Fitting an antibody to the helices of a bacterial protein

The binder covered two helical stretches near the target's N-terminus, a surface mixing polar, charged and greasy side chains. The target was a bacterial helix-turn-helix conjugative transposon-like domain-containing protein, and the binder was an antibody Fv. All structures and binding outcomes here were computed, not measured.

Target: MAEATDRQGIIHQNLEDAGCDEELIIKCMSFVKDGNVQDMLPLLKSYKCGLLGKVRKEQEQIDCLDFLVYSIQKKIYRRTVYDKL

Starting design: VH: DVQLQESGPSLVKPSQTLSLTCSVTGDSITSRSWSWIRKFPGNRLEYMGYVNKNGGTYYNPSLKSRISITRDTSKNQYYLDLNSVTTEDTATYYCANTWGGYWGQGTLVTVSA VL: DIVLTQSPATLSVTPGNSVSLSCRASQSVLDYLHWYQQKSHESPRLLIKAADTRASGIPSRFSGSGSGTDFTLSINSVETEDFGMYFCQQMLLKPRTFGGGTKLEIK

Computed backbone of the complex, before any changes:
Amino acid sequence: MAEATDRQGIIHQNLEDAGCDEELIIKCMSFVKDGNVQDMLPLLKSYKCGLLGKVRKEQEQIDCLDFLVYSIQKKIYRRTVYDKL
Amino acid sequence: DVQLQESGPSLVKPSQTLSLTCSVTGDSITSRSWSWIRKFPGNRLEYMGYVNKNGGTYYNPSLKSRISITRDTSKNQYYLDLNSVTTEDTATYYCANTWGGYWGQGTLVTVSA
Amino acid sequence: DIVLTQSPATLSVTPGNSVSLSCRASQSVLDYLHWYQQKSHESPRLLIKAADTRASGIPSRFSGSGSGTDFTLSINSVETEDFGMYFCQQMLLKPRTFGGGTKLEIK
């Protein structure tokens, strides 16, 4: 069907846009070729879990920077008040 | 339905930046991934890169850091900038949707002193 | 990069005869190979997508076959408007690559 080949292109582009590496693209697109699109769901769920783990790590890094920024601002504020005295 | 048209200069001097525009009608540029491809003298085709639905880009490593693909969603256009050109960049440049069903007419760009 | 090798480089044929064009990939591209026709002074025209699916408006004398690394474009009963360049392109992995082309010319 004409829409089936357009769907292949849509799936492929979404995999690339999600940052999937070559190995994952090959595995997923093999399922698309064989008409077994649902079989790629465990792979996509696993990849998403990996991305969520990266988000969590980046949030922890942001939290560390927030503490540092706050600490510096507290010292700058205290220094400013002290200097005016 | 979907139509693409390249525009820009046909002659560029070496070391300058080659800048081309692709105007898209019949579809929103935010609905697809859009590519640039070039054809050298001697019939060799080279895939240059794309801009995706979210504005993210991919560039062929063969073009290193010389290439930039951007878009203007309000004008429904996307652009190619190729820096520091040489005579070896002389080619016919095409815009196309990334999966390959729609192509512009192509524009010949000659790089000459 | 996936290298696509097209053969023959030039194919001479009398109109009315049938031909086959070969495209071989340096590694599997599954079914994700497109065939294009390009006549002089024209943009490429998509003939076959995903190895075997004719694009909209393409005459039934064009057909594609193959999978993995070995692909064939067949033209049954070549017509005079079919002469020109034919390219394959793989769509599976970055960078997308093209074959070197086959020139189809009148014998």

Numbering runs sequentially along each chain. Antibody residues are labeled heavy or light, and unlabeled residues belong to the target.

1. Heavy Y50->F and light D31->Y changed a tyrosine hydrogen-bonded to Q13 and E16 and an aspartate resting against K33. Predicted binding dropped sharply from the starting design, and no reliable pose emerged. Losing the tyrosine's hydroxyl may have hurt, as may the added bulk beside K33.

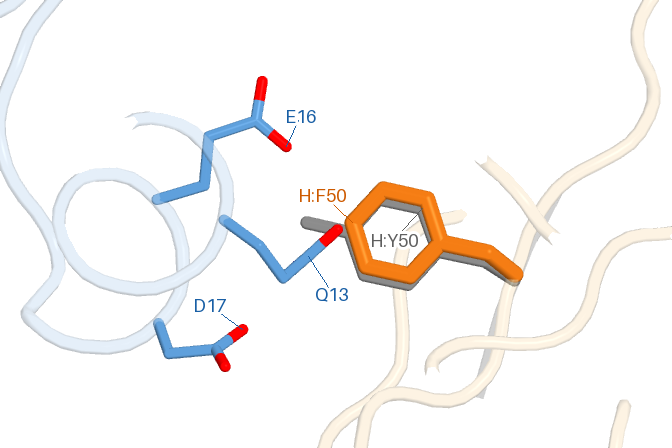
Heavy Y50->F near Q13, E16 and D17, overlaid on the earlier pose, with the old side chain gray, the new one orange and target residues blue. These views use one predicted model apiece and draw its polar contacts as dashes; a bond that most other predictions lack is treated as absent in the text.

2. Light L30->I, K49->E, M91->E and L93->F altered contacts with M29 and S30, T5, H12, and E22 and I26, respectively. The predicted verdict was strongly unfavorable. The complex could not be modeled convincingly, perhaps because the new glutamates faced an already acidic surface.

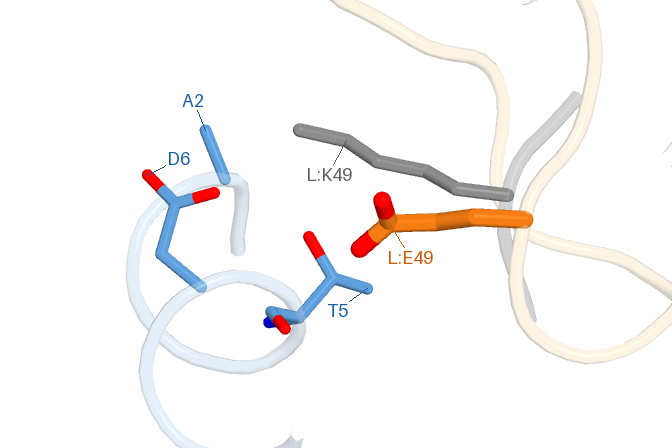
Light K49->E near A2, T5 and D6, overlaid on the earlier pose.

3. Light Y32->R replaced a ring that lay against Q8 and M29 and hydrogen-bonded to the backbone of M29 and K33, while light K94->R changed a neighbor of E16. The variant underperformed the starting design in the prediction. Its placement was uncertain, and arginine may have been a poor substitute for the ring.

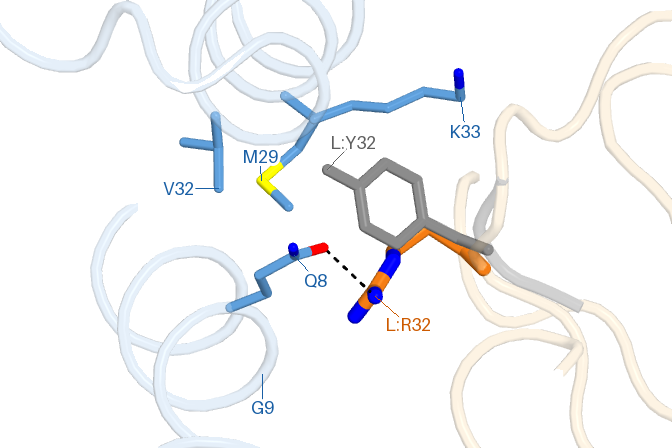
Light Y32->R with Q8, G9, M29, V32 and K33.

4. Heavy R32->V changed a residue without steady target contact, and light D31->N one touching K33. This binder was predicted to engage more tightly and became the working design. Light N31 still touched K33, while heavy S33 lost its hydrogen bond to Q13 and light K49 and T53 left T5. The contacts did not explain the gain.

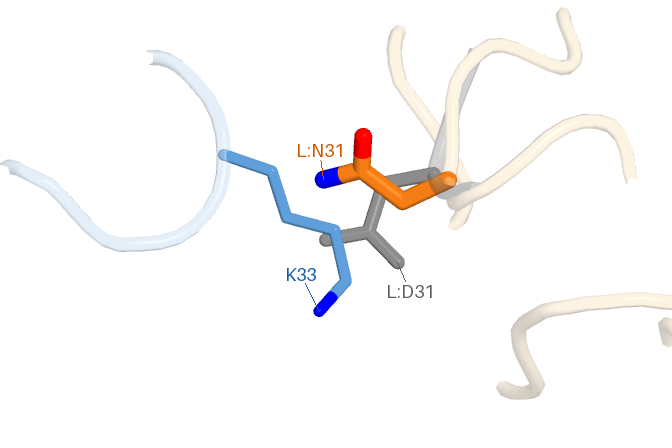
Light D31->N beside K33.

5. Heavy S33->H enlarged a residue touching Q13, and light R96->K replaced an arginine hydrogen-bonded to H12 and salt-bridged to E16. Predicted binding rose, and both mutations were carried forward. Heavy H33 added a backbone hydrogen bond with Q13 and reached far enough to hydrogen-bond to D17. Light K96 kept only the salt bridge, and heavy Y50 let go of Q13. Histidine's reach plausibly outweighed those losses.

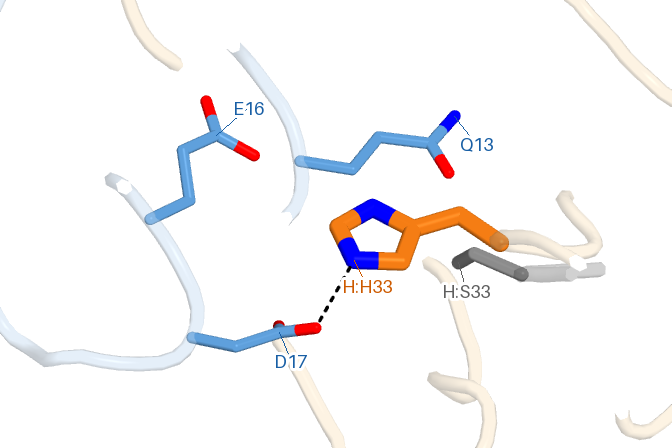
Heavy S33->H with Q13, E16 and D17.

6. Heavy N54->G changed a residue without steady contact, while light Y32->F removed the hydroxyl from the ring beside Q8, M29 and K33. The computed verdict was unfavorable. The ring lost K33 and its hydrogen bonds to the target backbone, and heavy W99 left H12. Those losses, or a loop loosened by glycine, could have been responsible.

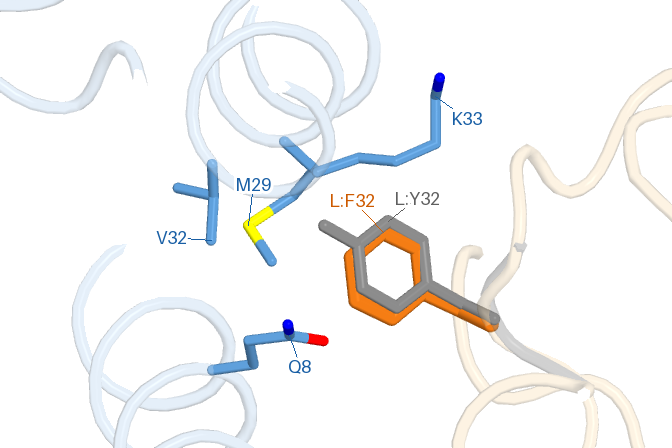
Light Y32->F with Q8, M29, V32 and K33.

7. Light S56->A changed a position with no lasting contact, and light L92->N replaced a leucine that leaned on M29 and bonded to H12 through its backbone. The variant fell far below the working design in predicted binding, with no dependable pose. A polar amide probably suited the greasy methionine poorly.

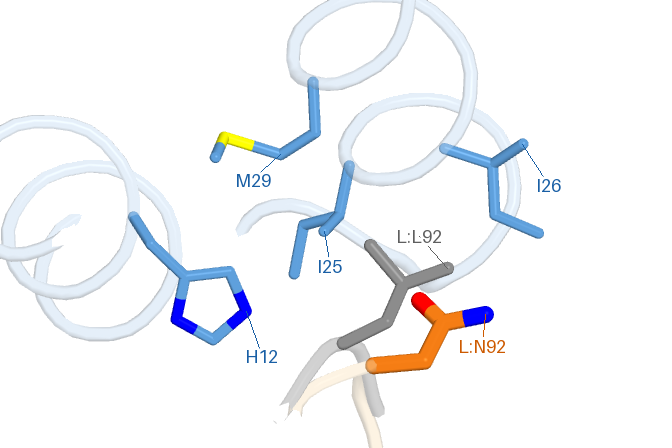
Light L92->N near H12, I25, I26 and M29, overlaid on the earlier pose.

8. Light L30->R and N31->L changed residues covering M29, S30 and K33, while light L93->M and K94->F changed those against E22, I26 and E16. This binder was predicted to engage far less tightly and found no clear pose. It may have suffered from placing arginine near K33 and removing a positive charge near E16.

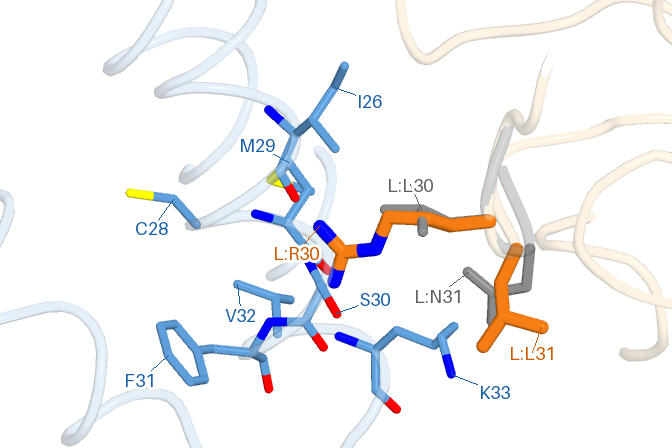
Light L30->R and N31->L near I26, M29, S30 and K33, overlaid on the earlier pose.

9. Heavy V32->Q and H33->D changed a residue grazing Q13 and the histidine bonded to Q13 and D17. Light Y32->F and M91->N changed the ring on M29 and a backbone partner of H12. Predicted binding dropped steeply. Light F32 reached H12, light N91 kept its bond and heavy K53 gained a salt bridge to D17. However, heavy D33 also sat close to D17, making repulsion a likely culprit.

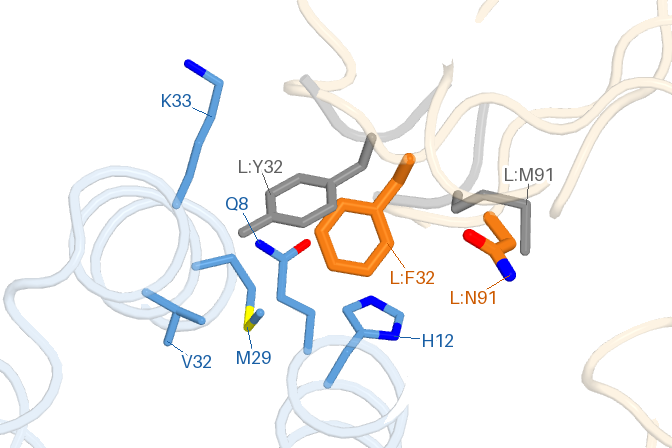
Light Y32->F and M91->N with Q8, H12, M29, V32 and K33.

10. Heavy G100->N, at a position without steady contact, came with light L30->I, Y32->F and M91->S, at positions touching M29, S30, K33, Q8 and H12. The predicted verdict was favorable, and all four entered the working design. Light I30 held M29 and K33, light F32 lay against Q8, H12 and M29, and light S91 kept the backbone bond. Light N31 and T53 gained hydrogen bonds to Q8 and T5, respectively. Since light F32 had also appeared in losing variants, the combination probably mattered.

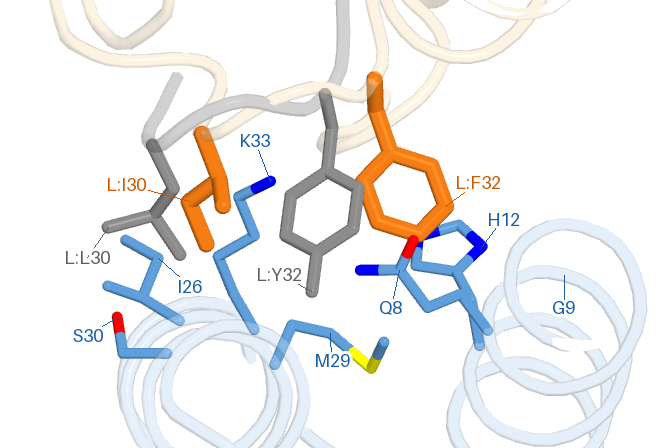
Light Y32->F and L30->I with Q8, H12, M29 and K33.

11. Light F32->L and K49->S shortened the ring by Q8 and a lysine that touched T5 and salt-bridged to D6. Light L93->M and K94->R changed neighbors of E22, I26 and E16. In the model, the variant badly underperformed the working design. The latter pair kept their contacts, but light L32 lost Q8 and light S49 lost D6, suggesting a weaker hold on the first helix.

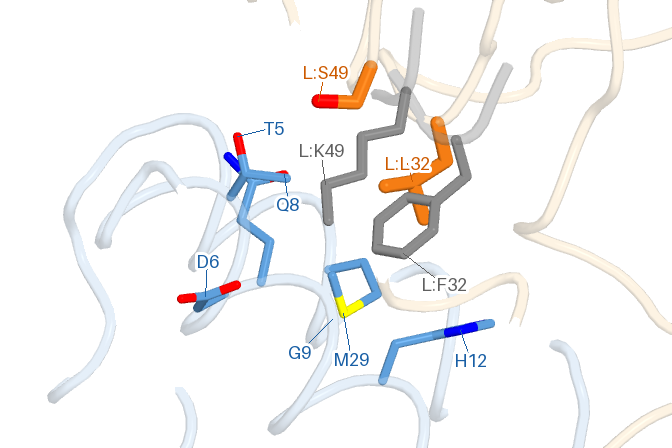
Light F32->L and K49->S with T5, D6, Q8, H12 and M29.

12. Light N31->I replaced the amide that bonded to Q8 and touched K33, and light S91->T enlarged a backbone partner of H12. This binder was predicted to engage much less tightly. The K33 and H12 contacts survived, but isoleucine could not hydrogen-bond to Q8. That loss was a plausible cause, though threonine's extra methyl may have contributed.

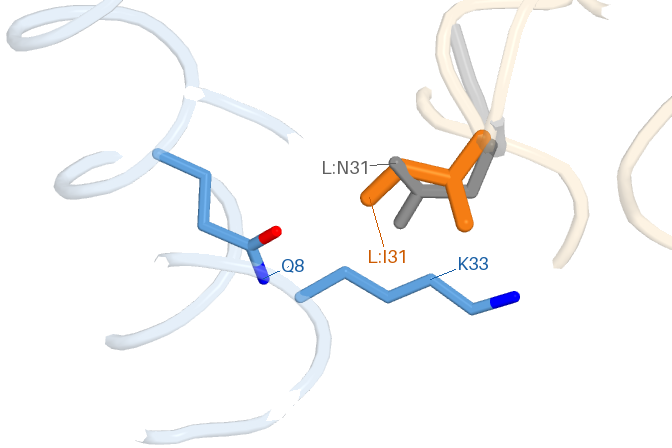
Light N31->I with Q8 and K33.

13. Heavy W99->T replaced a tryptophan lying over T5 and G9 and hydrogen-bonded to D6. Light T53->M replaced a threonine touching A2 and bonded to T5. Predicted binding fell heavily, and no trustworthy pose remained. Glycine leaves room on a helix for a broad ring, which threonine probably could not fill.

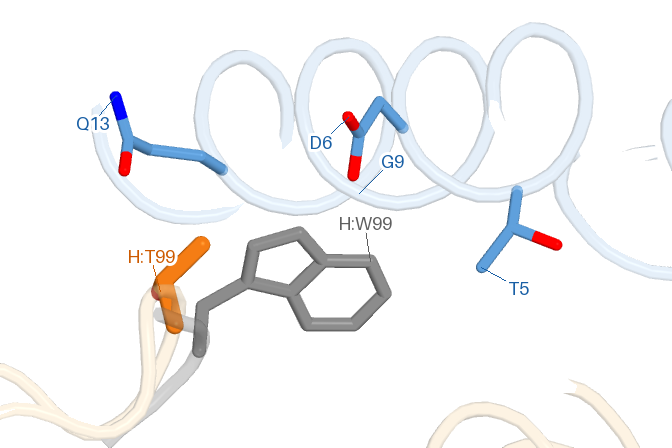
Heavy W99->T near T5, D6, G9 and Q13, overlaid on the earlier pose.

14. Heavy H33->R and Y50->H changed the hydrogen-bond partners of D17 and E16, respectively, while light L92->I and K94->I changed residues against M29 and E16. The computed verdict was unfavorable. Heavy R33 salt-bridged to both acids and light I92 added I25 and I26, but heavy H50 lost steady contact. Losing the tyrosine's bond and the lysine's charge may have outweighed the additions.

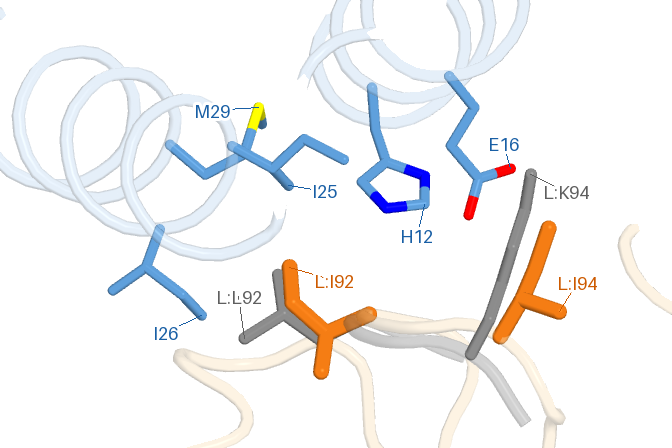
Light L92->I and K94->I with H12, E16, I25, I26 and M29.

15. Light I30->A, F32->D and L92->Y changed side chains clustered on M29, and light T53->K replaced a partner of A2 and T5. The variant greatly underperformed the working design in the prediction, without a credible pose. Dismantling the nonpolar cover over M29 was a likely reason.

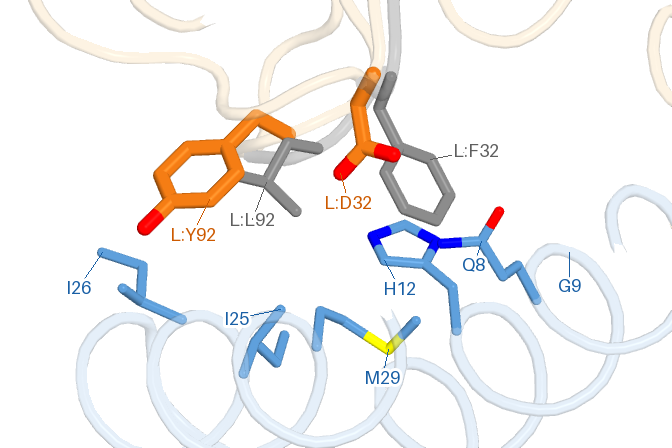
Light L92->Y and F32->D near Q8, H12, I26 and M29, overlaid on the earlier pose.

16. Heavy N52->Q lengthened an amide bonded to D17, and light I30->F enlarged a residue against M29 and K33. This binder was expected to engage less tightly. Heavy Q52 kept the bond and light F30 touched I26, M29 and S30, but light positions 30 and 31 both lost K33. Heavy H33 also lost its packing against D17, so the larger side chains may have displaced their neighbors.

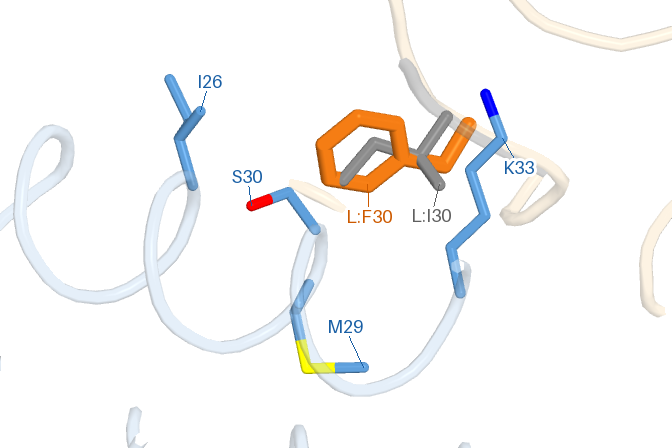
Light I30->F with I26, M29, S30 and K33.

17. Light I30->F, N31->S, L92->T and K94->R changed residues contacting M29, K33, Q8, H12 and E16. Predicted binding dropped sharply. Light R94 stayed against E16, but neither light F30 nor T92 touched M29, and light S31 only brushed Q8. Uncovering the methionine and losing the Q8 bond probably both hurt.

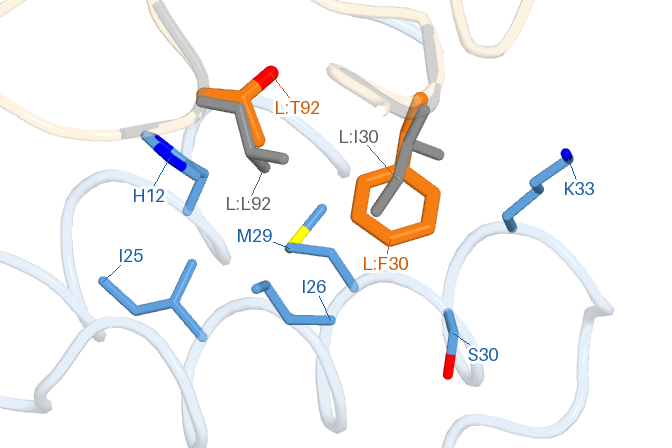
Light I30->F and L92->T with H12, I26, M29 and K33.

18. Heavy V32->Q and H33->Y changed the neighbors of Q13 and D17, while light I30->L and F32->Y restored the original residues over M29. The predicted verdict was strongly unfavorable. Light Y32 regained a bond to the M29 backbone but left H12, and heavy Y33 missed D17. Light N31 and T53 lost their bonds to Q8 and T5. These scattered losses probably added up.

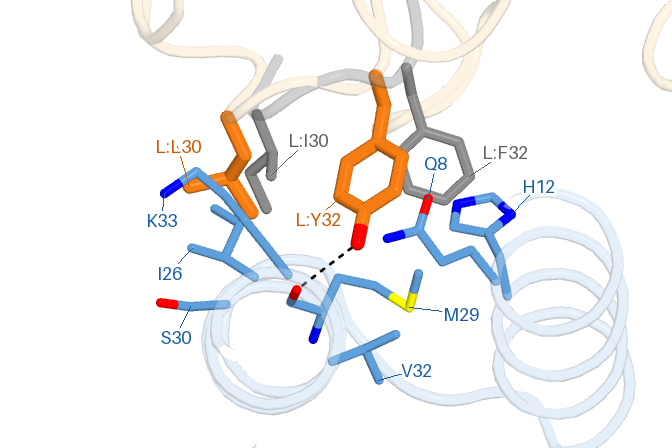
Light F32->Y and I30->L with Q8, H12, M29, S30 and K33.

Variant 10 was the best overall, with predicted binding far above the start and a moderately confident modeled interface. It carried heavy R32->V, S33->H and G100->N, and light L30->I, D31->N, Y32->F, M91->S and R96->K.

Final design: VH: DVQLQESGPSLVKPSQTLSLTCSVTGDSITSVHWSWIRKFPGNRLEYMGYVNKNGGTYYNPSLKSRISITRDTSKNQYYLDLNSVTTEDTATYYCANTWNGYWGQGTLVTVSA VL: DIVLTQSPATLSVTPGNSVSLSCRASQSVINFLHWYQQKSHESPRLLIKAADTRASGIPSRFSGSGSGTDFTLSINSVETEDFGMYFCQQSLLKPKTFGGGTKLEIK

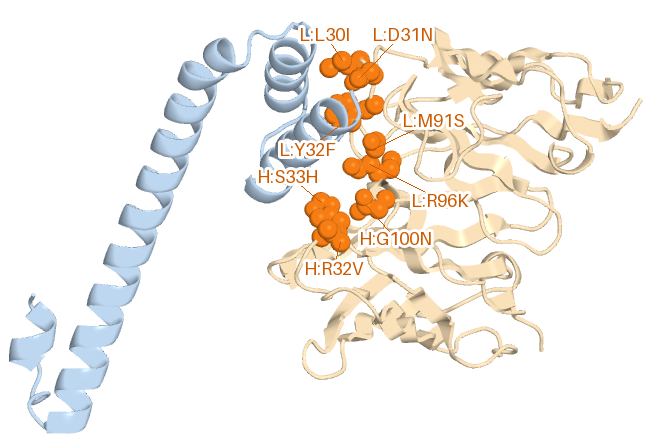
The final complex, with the target pale blue, the binder pale orange and side chains that differ from the start as orange spheres.

Because mutations always came in groups, individual preferences remain inferences. The predictions favor nonpolar cover over M29 from light I30, F32 and L92, with light L93 against I26. They favor hydrogen-bonding or positive partners for the acids: heavy H33 and N52 for D17, and heavy Y50 and light K96 for E16, with light K94 alongside. Along the first helix, they favor a broad ring at heavy 99 over G9, lysine at light 49 for D6, threonine at light 53 for T5 and an amide at light 31 for Q8. H12 was held through the backbone of light 91 and 92.

The predictions argue against placing acids near D6 or D17, shrinking the rings at heavy 99 or light 32, putting a bulky side chain at light 30, or surrounding M29 with small or polar residues.